The site on odorant binding protein 20 from Galerucini posed a mixed chemical problem. Its helices presented a patch of leucines, while neighbouring loops offered charged side chains and open backbone groups. A nanobody had to cover the oily surface without leaving buried polar groups unpaired.

Target sequence: MFRELLIFVIFSTVSSNPLMEITDPKVKNLTETLHKVCVSKIGVQEASIEQGKKGIFDRDPKLMEYWTCVWTTSGLMDQKGNIDFELLHSLAPSKVADATTKLVGACHNKVAGEKVLTSLVLKMTQCIATTNSELFIIF

Starting nanobody: EVQLVESGGGLVQPGRSLTLSCAASGSSSRFNVDGWYRQAPGKQRELVAAIILDVTVYADSVKGRFTISRDNAKNSIYLQMNSLRPEDTALYYCARRVSSWTNEYYWGQGTQVTVSS

Predicted structure:
């Protein structure tokens, strides 16, 4: 009984307004364009991307190449792994822009020593997903 | 390697318009991420507008008033600023993020826009 009520509350929270990150039509268009460009460039399977949004990262080695492509092609990350936090803050929905910038900054600091860009992105993505999965889904 | 030179700033009255221009050196590509940023005295630099894969993005404070564009043939980036307000007073910077294997970030030196009666 209480376990089912907890599942319902969690399910309701997960189902609440998942479109927060794409309420701006231009940001939605950008996300869709980045998806098309990076799928074409990397050759990642759509199913692998959907599993990645659920926190499943280890089934397709192309998934982290795909996320790296998204980060670099958007201009959010350079080849040294530096992040444009002004651009990040502006792309995030206003309700979560401060929280997103802080989370990404904290996770980026933890992985700043990584020499391989895809390893940096993987570890940063894992940090974001385990810390706040709602903000991870935005990407 | 890329140099960016802004121009078109000045002193204008509220409600008037200005066009900022940014001349870039080096190669031009639709994959470059080009933008305008601004910094008012005593404030942090903020994004004004950007072009990413031909998609335009604007700060909420300038939506509907400012328009970013670029001309890849001239290697130039523009900011049309309409209905200017005193709070738009700032040093405006052009920025280019080269989306290539180097993926480097470049900044101009800035052009001053002052909006006052």
């Amino acid at each position: 009984m209480f376990r089912e009520l907890l599942i319902f509350v969690i399910f309701s929270t997960v189902s609440s307004n998942p479109l927060m990150e794409i309420t701006d039509p231009k940001v939605k268009n950008l996300t869709e364009t980045l998806h098309k460009v990076c799928v074409s460039k990397i050759g990642v399977q759509e199913a692998s991307i959907e599993q990645g949004k659920k926190g499943i990262f280890d089934r397709d080695p192309k998934l982290m190449e795909y996320w790296t492509c998204v980060w670099t092609t958007s201009g959010l990350m350079d080849q040294k792994g530096n992040i444009d936090f002004e651009l990040l803050h502006s792309l995030a929905p206003s309700k979560v822009a401060d929280a997103t910038t802080k989370l990404v900054g904290a996770c980026h600091n933890k992985v700043a020593g990584e020499k391989v860009l895809t390893s940096l992105v993987l570890k940063m993505t894992q940090c974001i997903a385990t810390t706040n999965s709602e903000l991870f889904i935005i990407f | 390697e890329v140099q960016l030179v802004e121009s078109g700033g000045g002193l204008v009255q509220p409600g008037r318009s200005l066009t900022l221009s940014c001349a870039a050196s080096g190669s031009s590509s639709r994959f470059n991420v080009d933008g305008w940023y601004r910094q008012a005295p005593g404030k942090q630099r903020e994004l004004v507008a950007a072009i990413i894969l031909d998609v335009t993005v604007y700060a909420d404070s300038v939506k509907g008033r400012f328009t970013i564009s670029r001309d890849n043939a001239k290697n130039s980036i523009y900011l049309q600023m309409n209905s200017l307000r005193p709070e738009d007073t700032a040093l405006y910077y052009c920025a280019r993020r080269v989306s290539s294997w180097t993926n480097e970030y470049y900044w101009g030196q800035g052009t001053q826009v002052t909006v006052s009666s």

Structures and changes in binding alike were predicted by computer, not measured in the lab. Numbering runs sequentially along each chain, without an antibody scheme.

Initially, the binder's CDR2 loop covered target Leu30, Leu34, Leu87 and Leu91, while CDR3 and the framework met target Asp84 and Glu86. Each step mutated the template, the best design so far.

## Step 1: Y58N and R97K

Binder Tyr58 in CDR2 had no steady contact, and Arg97 in CDR3 formed a salt bridge with target Asp84. Mutating both gave a predicted gain and a new template. Lys97 kept the bridge and settled against target Gly75, hydrogen bonding to its backbone, while Asn58 grazed target Lys26. The added bond plausibly helped, though this step did not separate the mutations.

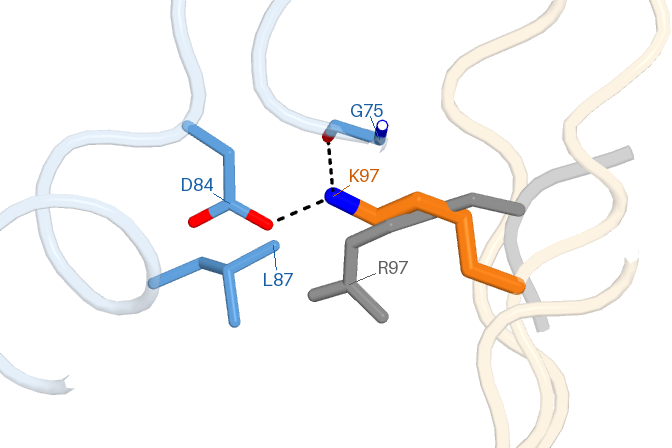
R97K with target Gly75, Asp84 and Leu87, showing the old side chain in gray, the new in orange and the target in blue. Each close-up shows one of several predicted models, with close polar atoms joined by dashes; the description keeps to bonds found in a majority of the models.

## Step 2: W101T

Trp101 in CDR3 brushed target Asp78 and Gln79. Threonine was predicted to be harmless, and the template stayed. Thr101 grazed only Asp78, and binder Lys97 lost its packing against target Gly75. The large ring apparently contributed little.

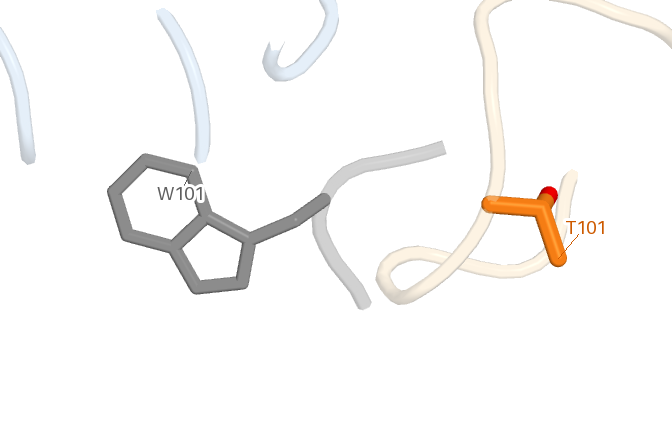
W101T, with the old binder laid onto the new pose and no target residue close enough to draw.

## Step 3: I52S and T102N

Ile52 in CDR2 rested against target Leu30, Ser74 and Leu91, while Thr102 in CDR3 skimmed target Asp78. The pair brought a large predicted loss and was dropped. No reliable pose emerged. Small, polar serine probably could not cover the leucines, although T102N may have shared the blame.

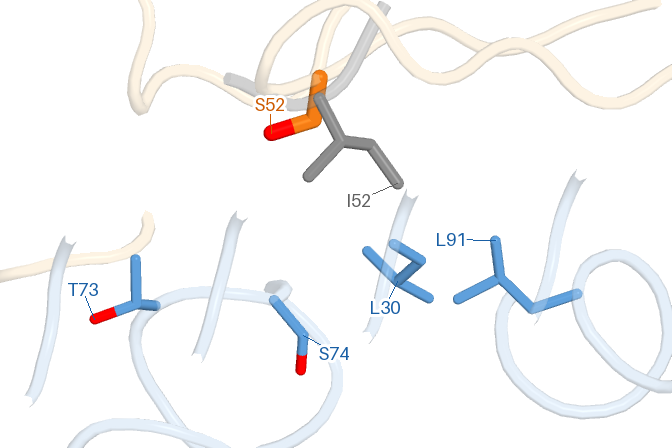
I52S with target Leu30, Thr73, Ser74 and Leu91.

## Step 4: W101E

Binder Trp101 still lay at the fringe of target Asp78 and Gln79. Glutamate was predicted to stabilize the complex and was carried forward. It made the same faint contacts, which left the gain unexplained. Since threonine had been neutral, charge may have mattered more than removal of the ring.

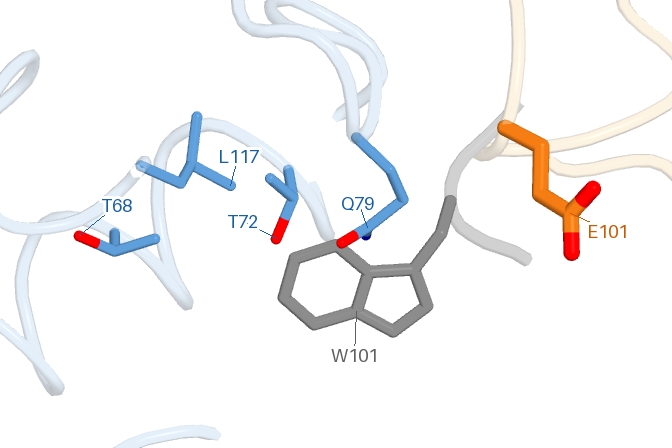
W101E with target Thr68, Thr72, Gln79 and Leu117.

## Step 5: N58Y and T102S

Binder Asn58 now had no steady partner, and Thr102 grazed target Asp78. Restoring tyrosine while trimming threonine to serine was predicted to be harmful, so the template stood. Contacts at both positions were unchanged and offered no explanation.

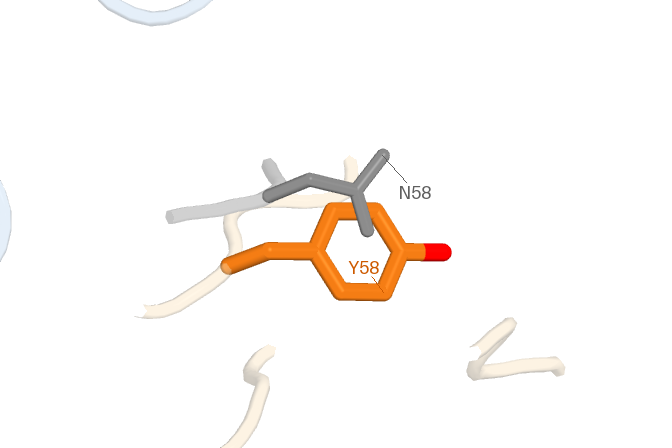
N58Y, with no target residue near enough to draw.

## Step 6: R30I and T56P

Neither Arg30 in CDR1 nor Thr56 in CDR2 touched the target consistently. The mutations were predicted to be helpful, and both entered the template. The new residues also lacked steady contacts, but framework Asp60 gained a salt bridge with target Lys26 and a hydrogen bond to target Ser94. Proline may have stiffened CDR2 favorably, or removing the arginine's charge may have helped.

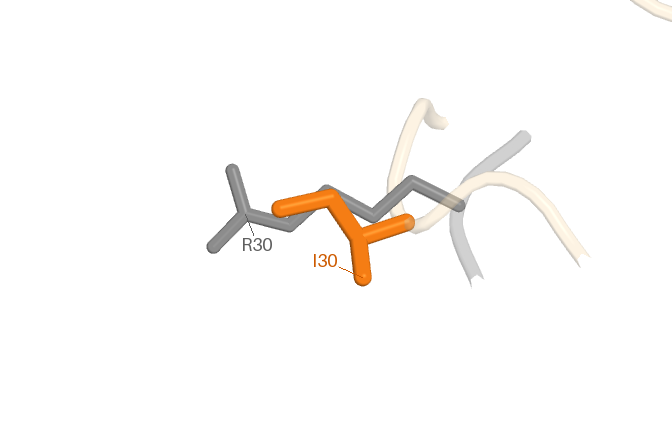
R30I, with no target residue within drawing range.

## Step 7: S100T

Ser100 in CDR3 shared a backbone-to-backbone hydrogen bond with target Gln79. Threonine left predicted binding about the same and was not kept. Thr100 only brushed Gln79, and binder Val57 came off target Leu91, suggesting that neither interaction was indispensable.

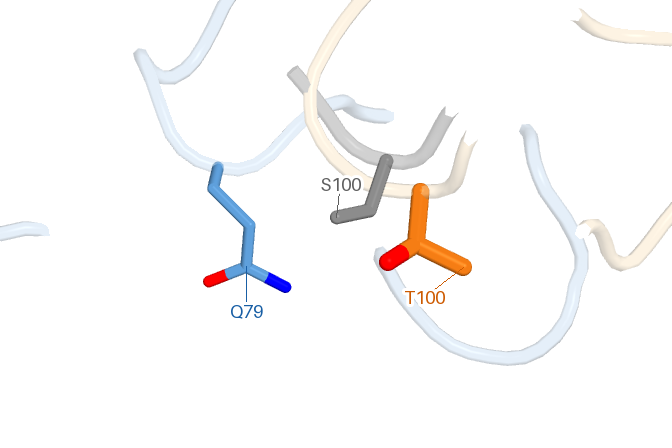
S100T with target Gln79.

## Step 8: V55M and K97N

Val55 in CDR2 lay against target Asn29, Leu30 and Thr33, while binder Lys97 bonded to target Gly75 and Asp84. The pair was predicted to destabilize the complex severely and was discarded. The binder could not be placed with confidence. Short, neutral asparagine cannot form a salt bridge, and methionine may have fitted the helix poorly; either could have been responsible.

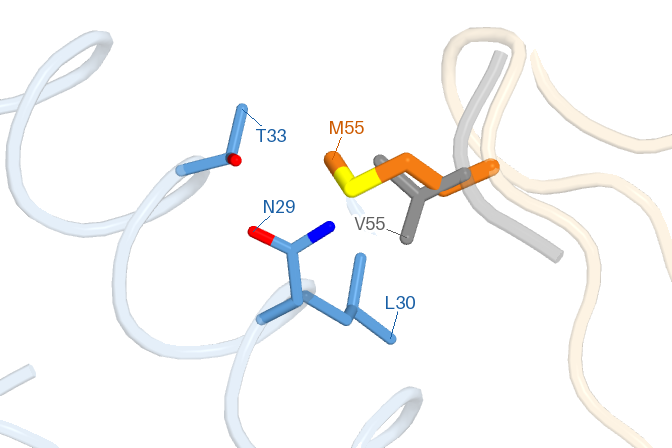
V55M with target Asn29, Leu30 and Thr33.

## Step 9: K97R

Binder Lys97 linked the backbone of target Gly75 to the carboxylate of target Asp84. Returning to arginine caused a large predicted loss, so lysine stayed. Arg97 hydrogen bonded to the backbones of target Gly75 and Met77 but missed Asp84. Binder Val57, Asp60 and Ser100 also lost interactions with target Leu30, Lys26 and Gln79, respectively. Positive charge alone was not enough here, probably because arginine's bulkier head shifted the surrounding interface.

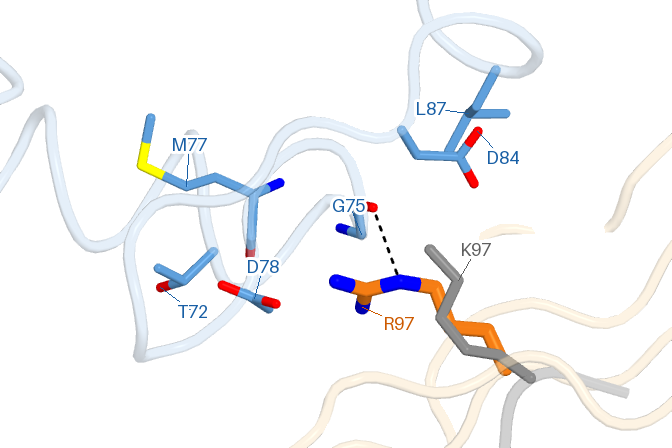
K97R with target Thr72, Gly75, Met77, Asp78, Asp84 and Leu87.

## Step 10: V55M and T102N

Binder Val55 covered target Asn29, Leu30 and Thr33, and binder Thr102 skimmed target Asp78. The combination was predicted to be very harmful and was dropped. Met55 missed Leu30, Asn102 grazed target Asp78 and Lys80, and binder Ser100 lost its backbone bond. Uncovering Leu30 was a plausible cause, but neither mutation had been tested alone.

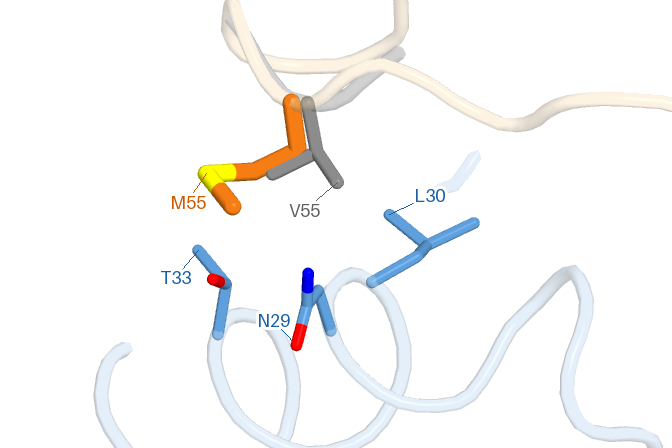
V55M beside target Asn29, Leu30 and Thr33.

## Step 11: S29N and E101P

Ser29 in CDR1 had no steady contact, while binder Glu101 now leaned on target Gln79. The result was a predicted loss, and the template stood. Binder Asn29 found no partner, and Pro101 made a backbone hydrogen bond with Gln79. However, binder Asp60, Ser100 and Asn103 lost polar links to target Lys26, Gln79 and Asn82, respectively. Proline's rigid ring may have distorted CDR3.

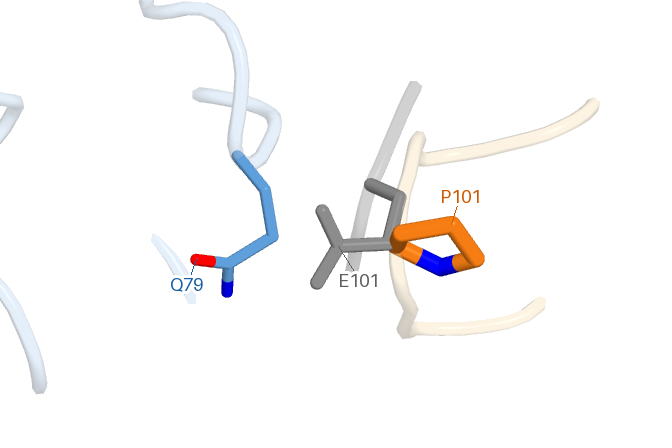
E101P with target Gln79, the old binder laid onto the new pose.

## Step 12: V55T and T102R

Binder Val55 sat on target Asn29, Leu30 and Thr33, with binder Thr102 at the edge of target Asp78. The pair was predicted to be harmless but was not adopted. Thr55 met target Lys26 and Leu30, while Arg102 merely grazed Asp78. Framework contacts rearranged, with Leu47 engaging target Glu86 in place of Tyr37 and Arg45. Threonine's valine-like shape may explain why it retained Leu30.

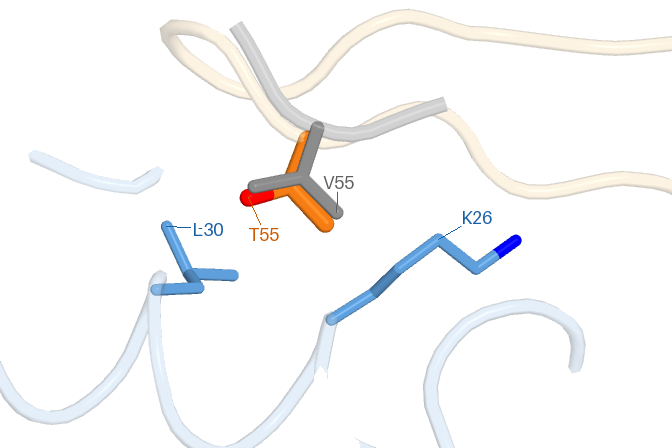
V55T with target Lys26 and Leu30, the old binder laid onto the new pose.

## Step 13: N32T and V33S

In CDR1, Asn32 lightly touched target Thr73, and Val33 brushed target Ser74 and Gly75. The predicted effect was neutral, leaving the template unchanged. Thr32 grazed Gly75, and Ser33 had no steady contact. CDR3 traded some backbone bonds for another and for packing against target Lys80. These CDR1 side chains seemed peripheral.

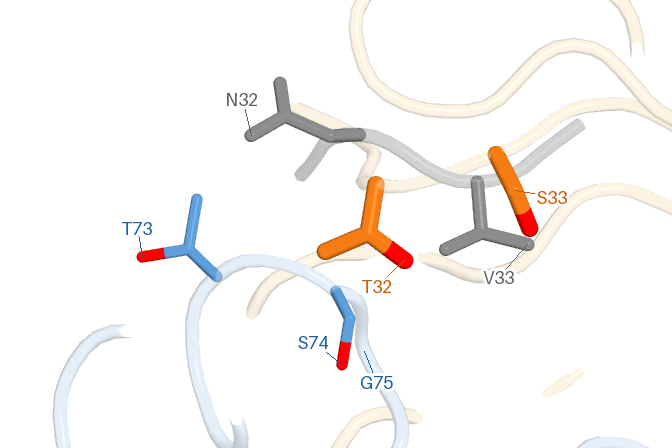
N32T and V33S with target Thr73, Ser74 and Gly75.

## Step 14: K97R and E101W

Binder Lys97 held target Gly75 and Asp84, and binder Glu101 rested on target Gln79. Reverting both was predicted to destabilize the complex greatly, and neither reversion was kept. Trp101 had no steady contact. Arg97 retained both partners this time, yet binder Val57 again left target Leu30 and binder Ser100 lost its backbone bond. This suggested that arginine's drawback lay in overall fit more than in the salt bridge.

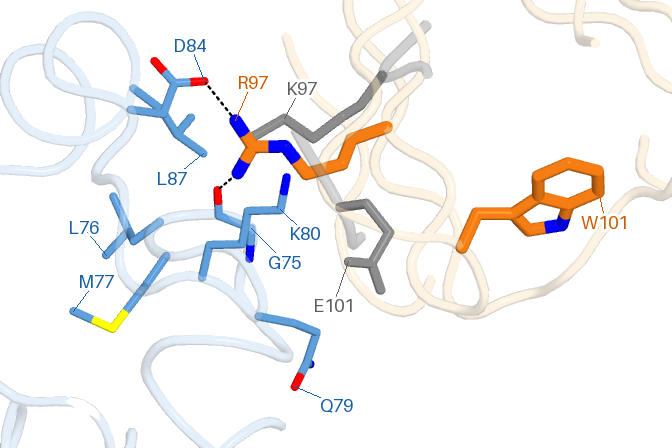
K97R and E101W with target residues including Gly75, Gln79, Lys80 and Asp84.

## Step 15: L53I and N103E

Leu53 in CDR2 nestled against target Thr33, Leu34 and Thr73. Asn103 in CDR3 touched target Asp78 and Asp84 and hydrogen bonded to the backbones of target Asn82 and Ile83. The pair gave a large predicted loss and was rejected. Ile53 kept only Thr73, and Glu103 only Asp78. Isoleucine's earlier branching may have spoiled the packing, while glutamate lacked a side-chain hydrogen bond donor and brought negative charge near two aspartates. Their shares remained unresolved.

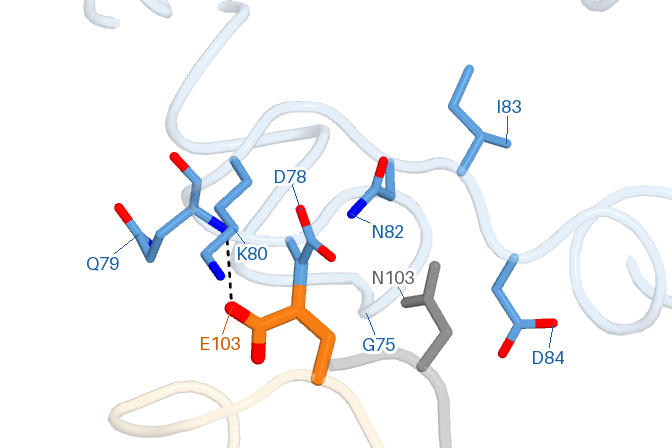
N103E with target residues including Asp78, Asn82, Ile83 and Asp84.

## Step 16: V57W and S100G

Val57 in CDR2 contacted target Lys26, Leu30 and Leu91, and binder Ser100 bonded to the backbone of target Gln79. Together the mutations were predicted to be harmless, and the template stayed. Trp57 exchanged Leu30 for target Ser90, while Gly100 kept the backbone bond and added one to target Thr72. Position 57 apparently had room for a ring, and the bond at 100 needed no side chain.

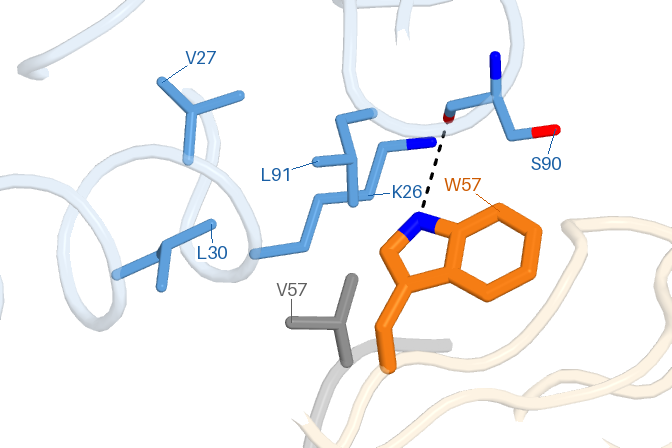
V57W with target Lys26, Val27, Leu30, Ser90 and Leu91.

## The resulting design

The best design was the template from step 6, carrying R30I, T56P, Y58N, R97K and W101E. It showed a large predicted gain over the start, with a confidently modelled interface.

Final sequence: EVQLVESGGGLVQPGRSLTLSCAASGSSSIFNVDGWYRQAPGKQRELVAAIILDVPVNADSVKGRFTISRDNAKNSIYLQMNSLRPEDTALYYCARKVSSETNEYYWGQGTQVTVSS

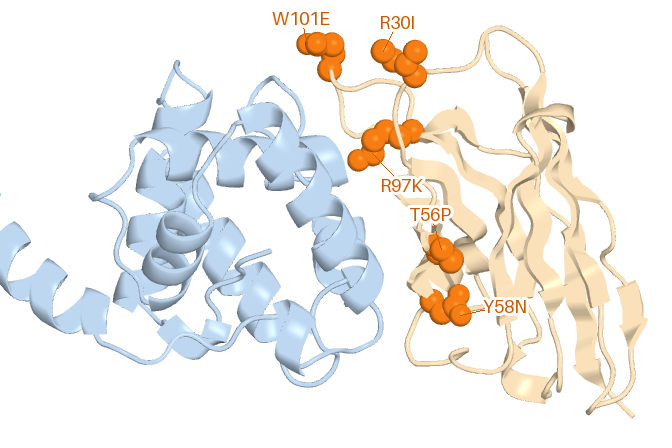
The whole complex, with the target pale blue, the binder pale orange and side chains that differ from the start as orange spheres.

## What the predictions favored

The predictions favored a hydrophobic CDR2, with Ile52, Leu53, Val55 and Val57 covering target Leu30, Leu34 and Leu91. In CDR3 they favored Lys97 between target Gly75 and Asp84, neutral Asn103 bonding to the target backbone, and glutamate at 101. Framework Arg45 and Asp60 added salt bridges to target Glu86 and Lys26. Binder Ile30, Pro56 and Asn58 arrived in helpful pairs, but their individual roles stayed unclear. Positions 32, 33, 57 and 100 tolerated the changes tried, as did Thr55 with Arg102.

The clearest thing to avoid was arginine at binder position 97. Paired mutations also cautioned, less specifically, against serine at 52, isoleucine at 53, methionine at 55, asparagine at 97 or 102, proline at 101 and an acid at 103.